# A nanobody against the helical face of an N-acetyltransferase domain

The surface this nanobody covers belongs to an N-acetyltransferase domain-containing protein from Gammaproteobacteria. It consists mainly of two helical stretches, where alanine, valine and phenylalanine lie among polar side chains and lysines, with loops and a piece of strand alongside. All structures and binding effects described here come from computation, and none has been measured.

Target sequence: MDIRIIKWNEALHIRHTVLWPNKSLLFCKVDGDETATHYGVYLNDKLVSVASIYIEGRVARLRKFATLADFQGRGIGSQLIAQIVSELKKAGVESFWCDARKTAVGFYKKFGMVIQGDEFIKSEVSYFKMEVSL

Starting nanobody (VHH, 116 residues): EVQLVESGGGLVQAGGSLRLSCAASGSISSFLAVGWYRQAPGKQRVVVASIFFDGSIIYSNSVKGRFTISRDNAKNTVYLQMNSLKPEDTAVYYCWLLSVSDEEYWGQGTQVTVSS

The predicted pose of the binder on its target:
């Protein structure tokens, strides 16, 4: 297992396959991708998981965290997020947050994130904002 | 399989201190994270402090500056030094480990009660 910094265009396939299978590949590009930091996890030279970090000042936002279905449940996502938290803390980032699907709240709590505010709905899916101070 | 045994809980006056210990049956240096959670009456279990695989430490905002987490890898023990205790710190405190394969291990919990 090898965690690498990747370019935004390298993340699009995983985003498409996992998050937006019914949209175009270009739809999967996110505003700010050109200046964000993108992480990829490789197993045997195959990209299997991605996450993107968008920093403004001392606040980092996680977006588009996705792992291929056949590789879920193996701790790959947990190792990726733990690495990201560690690197953000060493870089002096003060806050790390995401909009978490309701079904993923338990996952993010393992990394010290807590729910901020009320549940909200995007495209018929329930979310909570979650945040940790670093 | 890892077993976790907490000790050091009890009743203490506000402003006082307690030190919790968590003895693990296996090596804690091989885990992705180790730490402490707490559950106050009627509330959900929440993180207090964690030590990540590389020694990076995260504290909840409510305990920063008052609590200190540490570990002794040779003794397979995680500690929580709790100073300047407040009634709001009253909870059951749980030792917790997260494996690299995303498995969670929990202790039985130890009660901490802070009286005013």
């Amino acid at each position: 297992m090898d965690i690498r910094i990747i370019k935004w265009n390298e993340a699009l396939h995983i985003r498409h396959t996992v998050l937006w299978p019914n949209k175009s590949l270009l739809f999967c590009k996110v505003d700010g991708d050109e200046t964000a930091t993108h992480y990829g996890v490789y197993l045997n030279d195959k990209l299997v998981s991605v996450a993107s970090i968008y920093i403004e000042g001392r606040v980092a936002r996680l977006r588009k965290f996705a792992t291929l279905a056949d590789f879920q449940g193996r701790g790959i996502g947990s190792q990726l997020i733990a690495q990201i938290v560690s690197e953000l803390k060493k870089a002096g980032v003060e806050s790390f947050w995401c909009d978490a699907r309701k079904t993923a709240v338990g996952f993010y709590k393992k990394f010290g994130m807590v729910i901020q505010g009320d549940e909200f709905i995007k495209s018929e899916v329930s979310y909570f904002k979650m945040e940790v101070s670093l | 399989e890892v077993q976790l045994v907490e000790s050091g809980g009890g009743l203490v006056q506000a402003g006082g201190s307690l030190r919790l210990s968590c003895a693990a049956s296996g090596s804690i240096s091989s885990f992705l994270a180790v730490g402490w959670y707490r559950q106050a009456p009627g509330k959900q279990r929440v993180v207090v402090a964690s030590i990540f695989f590389d020694g990076s430490i995260i504290y909840s905002n409510s305990v920063k500056g008052r609590f200190t987490i540490s570990r002794d890898n040779a003794k397979n023990t995680v500690y929580l030094q709790m100073n300047s205790l407040k009634p709001e710190d009253t909870a059951v405190y749980y030792c917790w480990l997260l494996s690299v394969s995303d498995e969670e291990y929990w202790g039985q919990g130890t009660q901490v009660t802070v009286s005013s």

Residues are numbered sequentially along each chain, without an antibody numbering scheme. Each round edits the working design, meaning the best nanobody so far, and is compared with it.

## The binder loops along the target helix

Round 1. What does S56Y do in CDR2?

Result: Predicted binding is greatly reduced, and the starting sequence remains the working design. Binder S56 only grazes target S86, K89 and K90, and with tyrosine there the complex has no reliable predicted arrangement. A large aromatic ring probably does not fit so close to the helix.

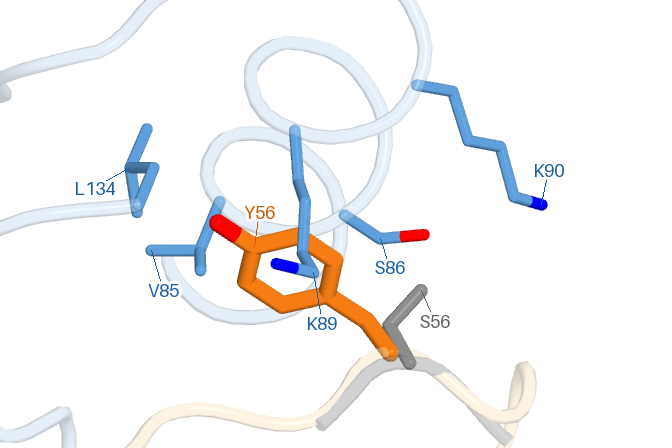
S56Y is laid onto the earlier pose near target S86, K89 and K90, with the old side chain gray, the new one orange and target residues blue. Only one of the repeated predictions is pictured each time, with dashes for its possible hydrogen bonds; the text counts only contacts that most of the models share.

Round 2. How do V100Y and S101W fare together in CDR3?

Result: The pair outperforms the working design in silico, and both edits are carried forward. Binder Y100, like the valine before it, rests against target Q79 and hydrogen-bonds to it through the backbone. Binder S101 lightly brushes target R74 and G75, whereas W101 lies against R74. A broad indole ring suits an arginine side chain and may explain the gain, but neither edit is tested alone.

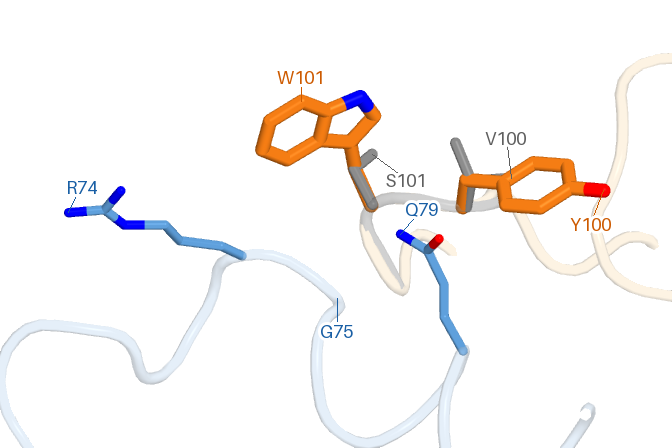
V100Y and S101W are shown with target R74, G75 and Q79.

Round 3. What follows from F52Q in CDR2?

Result: Computed binding goes down sharply, so F52 stays. Its ring sits against target V85 and F111, while the glutamine variant cannot be placed with confidence. A polar amide is likely a poor substitute on this nonpolar patch.

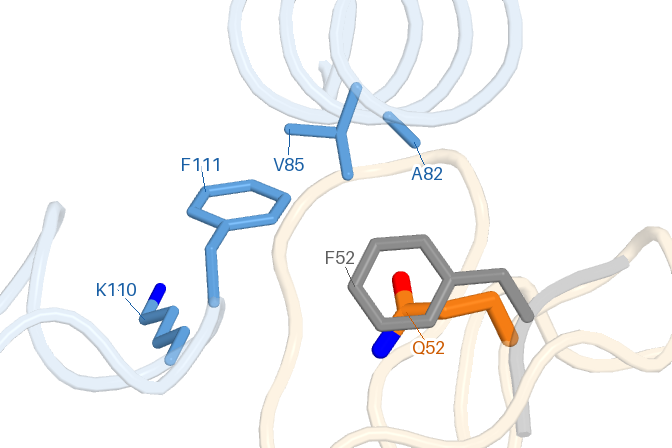
F52Q is shown with target A82, V85, K110 and F111.

Round 4. What happens when L32Y in CDR1 joins D102S in CDR3?

Result: The variant underperforms in silico by a wide margin and is set aside. Binder L32 fits against target S78, Q79 and A82, while binder D102 touches and hydrogen-bonds to S78 and forms a salt bridge with target K110. No dependable pose emerges after the edits. Crowding by tyrosine, loss of the negative charge, or both could be responsible.

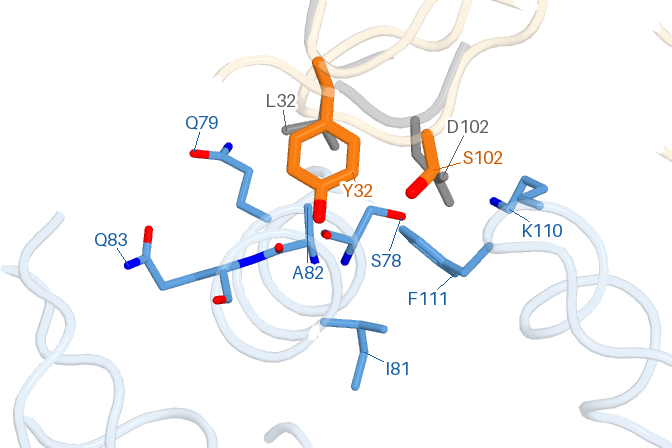
L32Y and D102S are laid onto the earlier pose near target S78, Q79, A82 and K110.

## CDR3 at target K110 and Q79

Round 5. How does E104L affect the design?

Result: Predicted binding is much reduced, and E104 is kept. The glutamate lies against target K110, but leucine finds no lasting contact. Binder W96 and L98 also come away from K110, and binder Y37 loses its hydrogen bond to the target K109 backbone. New hydrogen bonds, from binder S56 to target S86 and from binder K64 to the target L134 backbone, do not compensate. An acidic side chain may help seat this region around the lysine.

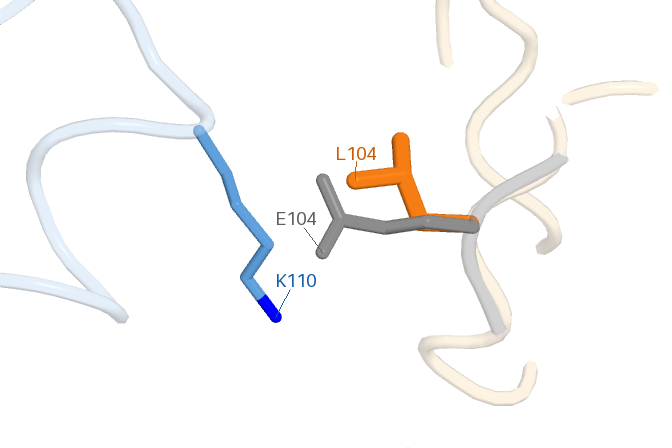
E104L is shown beside target K110.

Round 6. What is the effect of Y100K?

Result: Predicted binding is essentially unchanged, and the working design retains Y100. Lysine preserves both the backbone hydrogen bond and the packing with target Q79, suggesting that a ring is unnecessary here. Elsewhere, binder F53 gains contact with target S86, and binder W101 leaves target R74.

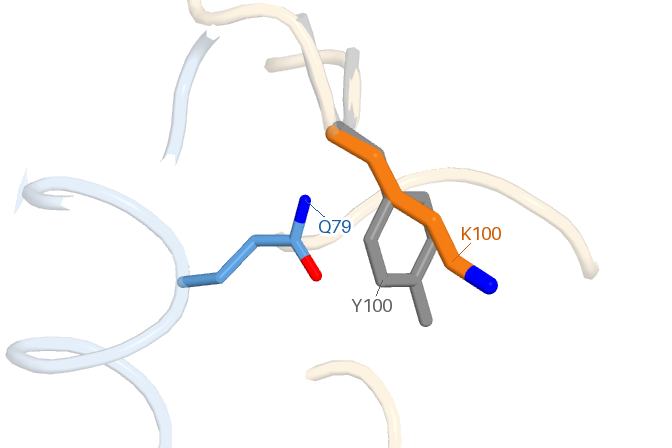
Y100K is shown beside target Q79.

## The surface around target A82

Round 7. What comes of pairing L32V in CDR1 with W101F in CDR3?

Result: Computed binding goes down steeply, and neither edit is kept. Binder V32 only skims target S78, Q79 and A82, where leucine sits snugly, and lightly touches F111. Binder F101 just grazes target R74 and G75, giving up tryptophan's packing on R74. Binder S56 gains a hydrogen bond to target S86, and binder D102 meets target G75. Both smaller side chains seem to lack reach, though their effects cannot be separated.

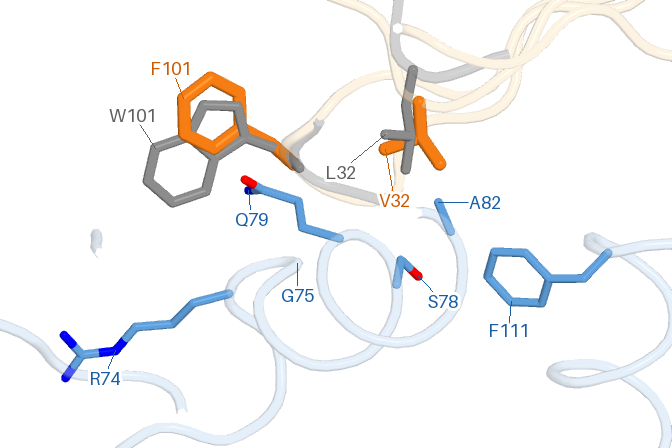
L32V and W101F are shown with target R74, G75, S78, Q79 and A82.

Round 8. How does L32Q fare in CDR1?

Result: It falls far below the working design in predicted binding, so leucine stays. Binder L32 covers target S78, Q79 and A82, whereas the glutamine variant has no trustworthy pose. Glutamine is about as large as leucine, so polarity is the likelier problem.

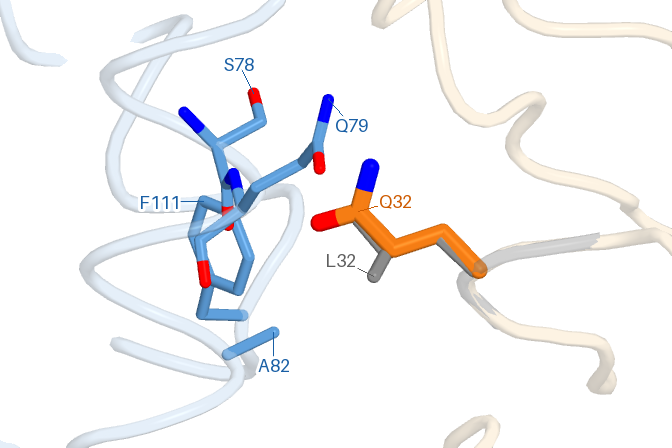
L32Q is laid onto the earlier pose near target S78, Q79, A82 and F111.

Round 9. What does F53S do in CDR2?

Result: Predicted binding is strongly reduced, and the edit is dropped. Binder F53 lies across target A82 and Q83, while serine holds no stable contact. Its neighbors suffer too: F52 leaves target V85, I58 leaves target L134, and D54 loses its salt bridge to target K90. Binder K64 gains a hydrogen bond to the L134 backbone and binder D102 reaches target G75, but the ring appears necessary to seat CDR2.

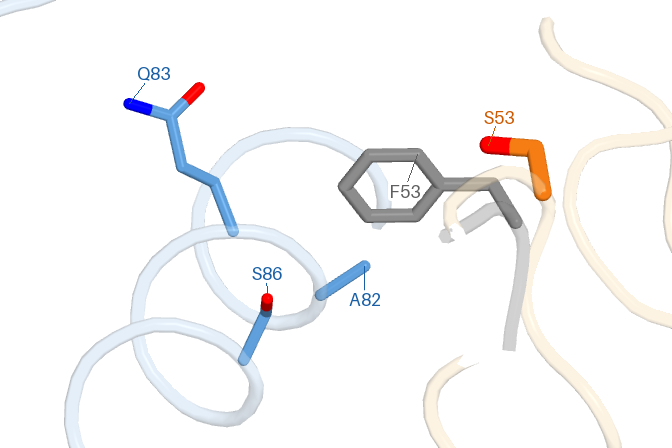
F53S is shown with target A82, Q83 and S86.

Round 10. What about L32Y on its own?

Result: This edit substantially underperforms in silico and is not adopted. Leucine's fit against target S78, Q79 and A82 gives way to an uncertain placement of the binder. Tyrosine is thus damaging even without D102S, plausibly through its bulk, and the cost of D102S itself remains unknown.

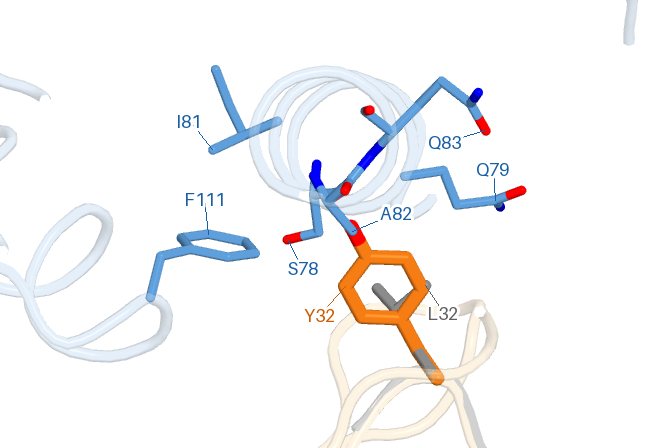
L32Y is laid onto the earlier pose near target S78, Q79, I81 and A82.

Round 11. How does the design respond to F53L?

Result: Computed binding goes down a long way, and F53 remains. With leucine replacing the ring that covers target A82 and Q83, no convincing pose is found. Hydrophobicity alone seems insufficient, and phenylalanine's flat shape or reach may matter.

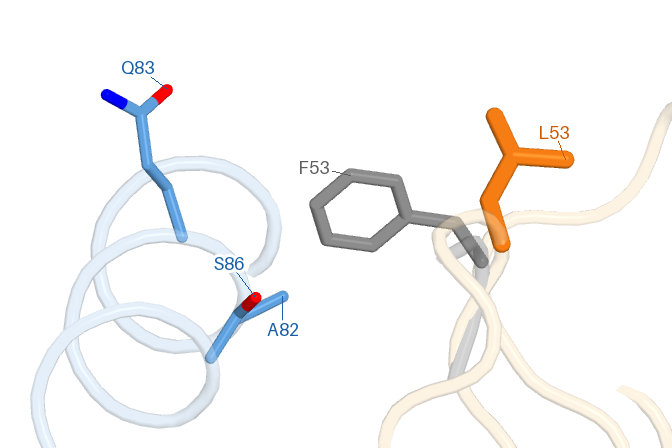
F53L is shown with target A82, Q83 and S86.

## CDR3 from tip to base

Round 12. What do Y100A and E104S do together?

Result: Predicted binding is heavily reduced, so both are discarded. Binder Y100 contacts target Q79 and binder E104 contacts target K110, but the variant has no well-defined binding mode. Shortening both side chains presumably removes useful packing, and serine also removes a charge. Either edit could dominate.

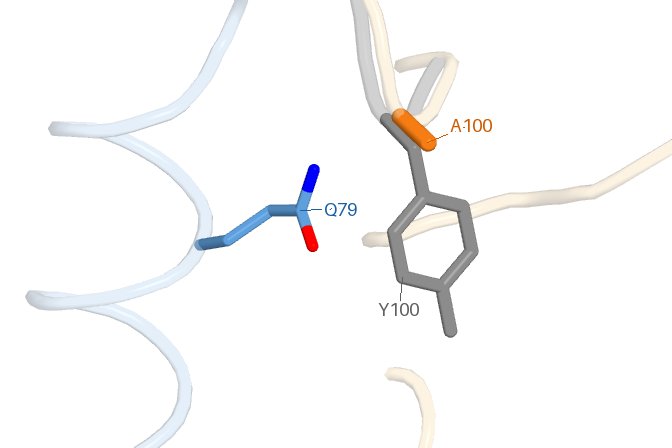
Y100A is shown beside target Q79.

Round 13. What is the effect of W96E at the base of CDR3?

Result: The variant markedly underperforms in silico, and W96 stays. Tryptophan rests against target K110, while glutamate leaves the complex poorly defined. Although an acid could pair with lysine, this position probably needs a broad surface against the lysine's hydrocarbon stem, or to support the binder's own structure.

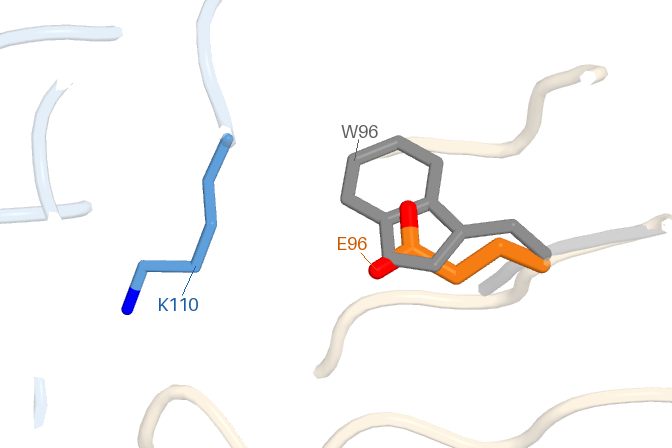
W96E is laid onto the earlier pose beside target K110.

## CDR2 beside target S86

Round 14. What happens with S56T?

Result: Predicted binding is improved, and T56 enters the working design. Where serine merely brushes target S86 and K89, threonine nestles against both and hydrogen-bonds to S86, although binder I58 loses contact with target L134. The added methyl group seems to fill a small space that cannot take the tyrosine of round 1.

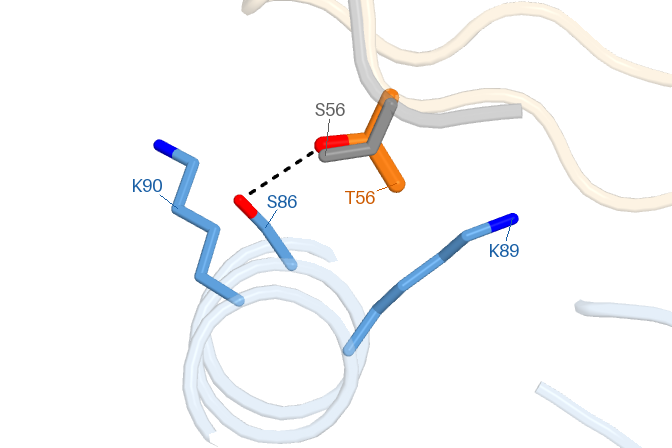
S56T is shown with target S86, K89 and K90.

Round 15. How does F53S fare alongside Y100Q in CDR3?

Result: Computed binding goes down sharply, and the working design stands. Binder S53 again lacks the ring's contacts with target A82 and Q83. Binder Q100 keeps the backbone hydrogen bond to target Q79 but not the packing. Binder F52, T56 and L98 also lose their packing with target V85, K89 and F111, respectively. Given round 9, F53S could account for the drop, leaving the share of Y100Q unclear.

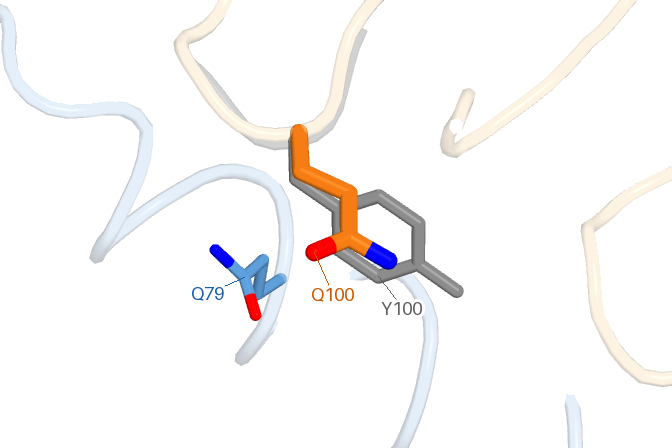
Y100Q is shown beside target Q79.

## CDR1 near target F111 and A82

Round 16. What does A33I do?

Result: It outperforms the working design in silico and is carried forward. Binder A33 has no steady partner, whereas I33 reaches target F111, probably adding nonpolar packing against the ring. Binder F53 gains contact with target S86, and binder D102 shifts its packing from target S78 to G75. Binder L98 leaves F111 and binder W101 leaves target R74, so those contacts appear dispensable here.

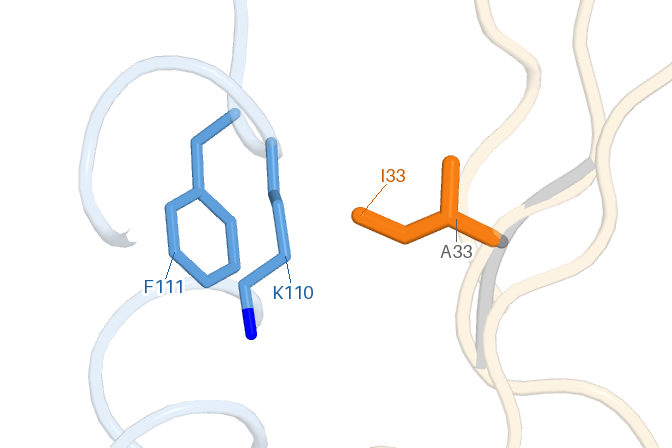
A33I is shown with target K110 and F111.

Round 17. How does L32Y behave with I33 beside it?

Result: Predicted binding is greatly reduced, and L32 is retained. Tyrosine still touches target Q79 and A82 and adds a hydrogen bond to the Q79 backbone, but loses leucine's contact with target S78. Binder F53 and T56 also lose packing with target S86 and K89, respectively. The larger ring may nudge the binder off the helix, outweighing the new bond.

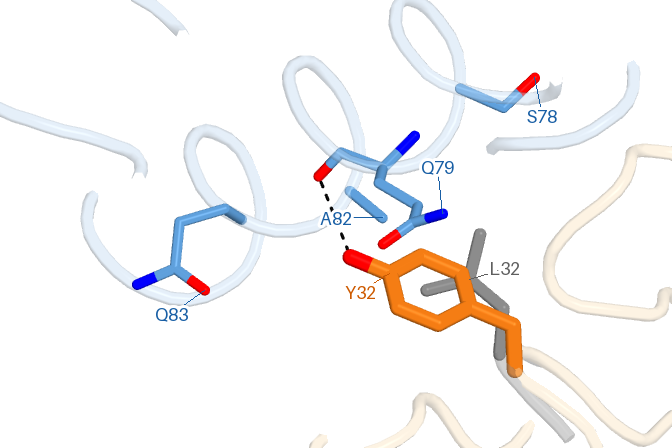
L32Y is shown with target S78, Q79, A82 and Q83.

## The interface as a whole

The best design comes from round 16 and carries A33I, S56T, V100Y and S101W. Its predicted binding is far better than the start's, and its interface is modelled with confidence.

Final sequence: EVQLVESGGGLVQAGGSLRLSCAASGSISSFLIVGWYRQAPGKQRVVVASIFFDGTIIYSNSVKGRFTISRDNAKNTVYLQMNSLKPEDTAVYYCWLLSYWDEEYWGQGTQVTVSS

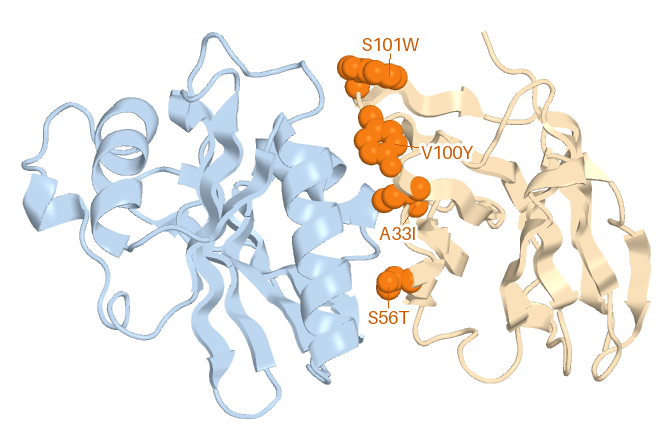
The final complex shows the target in pale blue and the binder in pale orange, with the side chains changed by A33I, S56T, V100Y and S101W as orange spheres.

The predictions favor a closely fitted hydrophobic center over target A82, V85 and F111, supplied by leucine at binder position 32, isoleucine at 33 and phenylalanines at 52 and 53. Beside it, they favor a small threonine at 56 against target S86 and K89. Around target K110, they favor keeping binder W96 and E104, although E104 has no steady contact in the final model. Binder D54 and D102 form salt bridges with target K90 and K110, but neither is tested alone. Binder position 100 accepts tyrosine or lysine, and W101 is favored as part of a pair with Y100.

The predictions argue against tyrosine or glutamine at binder position 32, glutamine at 52, serine or leucine at 53, a bulky ring at 56, an acid at 96 and leucine at 104. Overall, they favor preserving the central side chains and adding modest bulk where a neighbor falls just short of the target.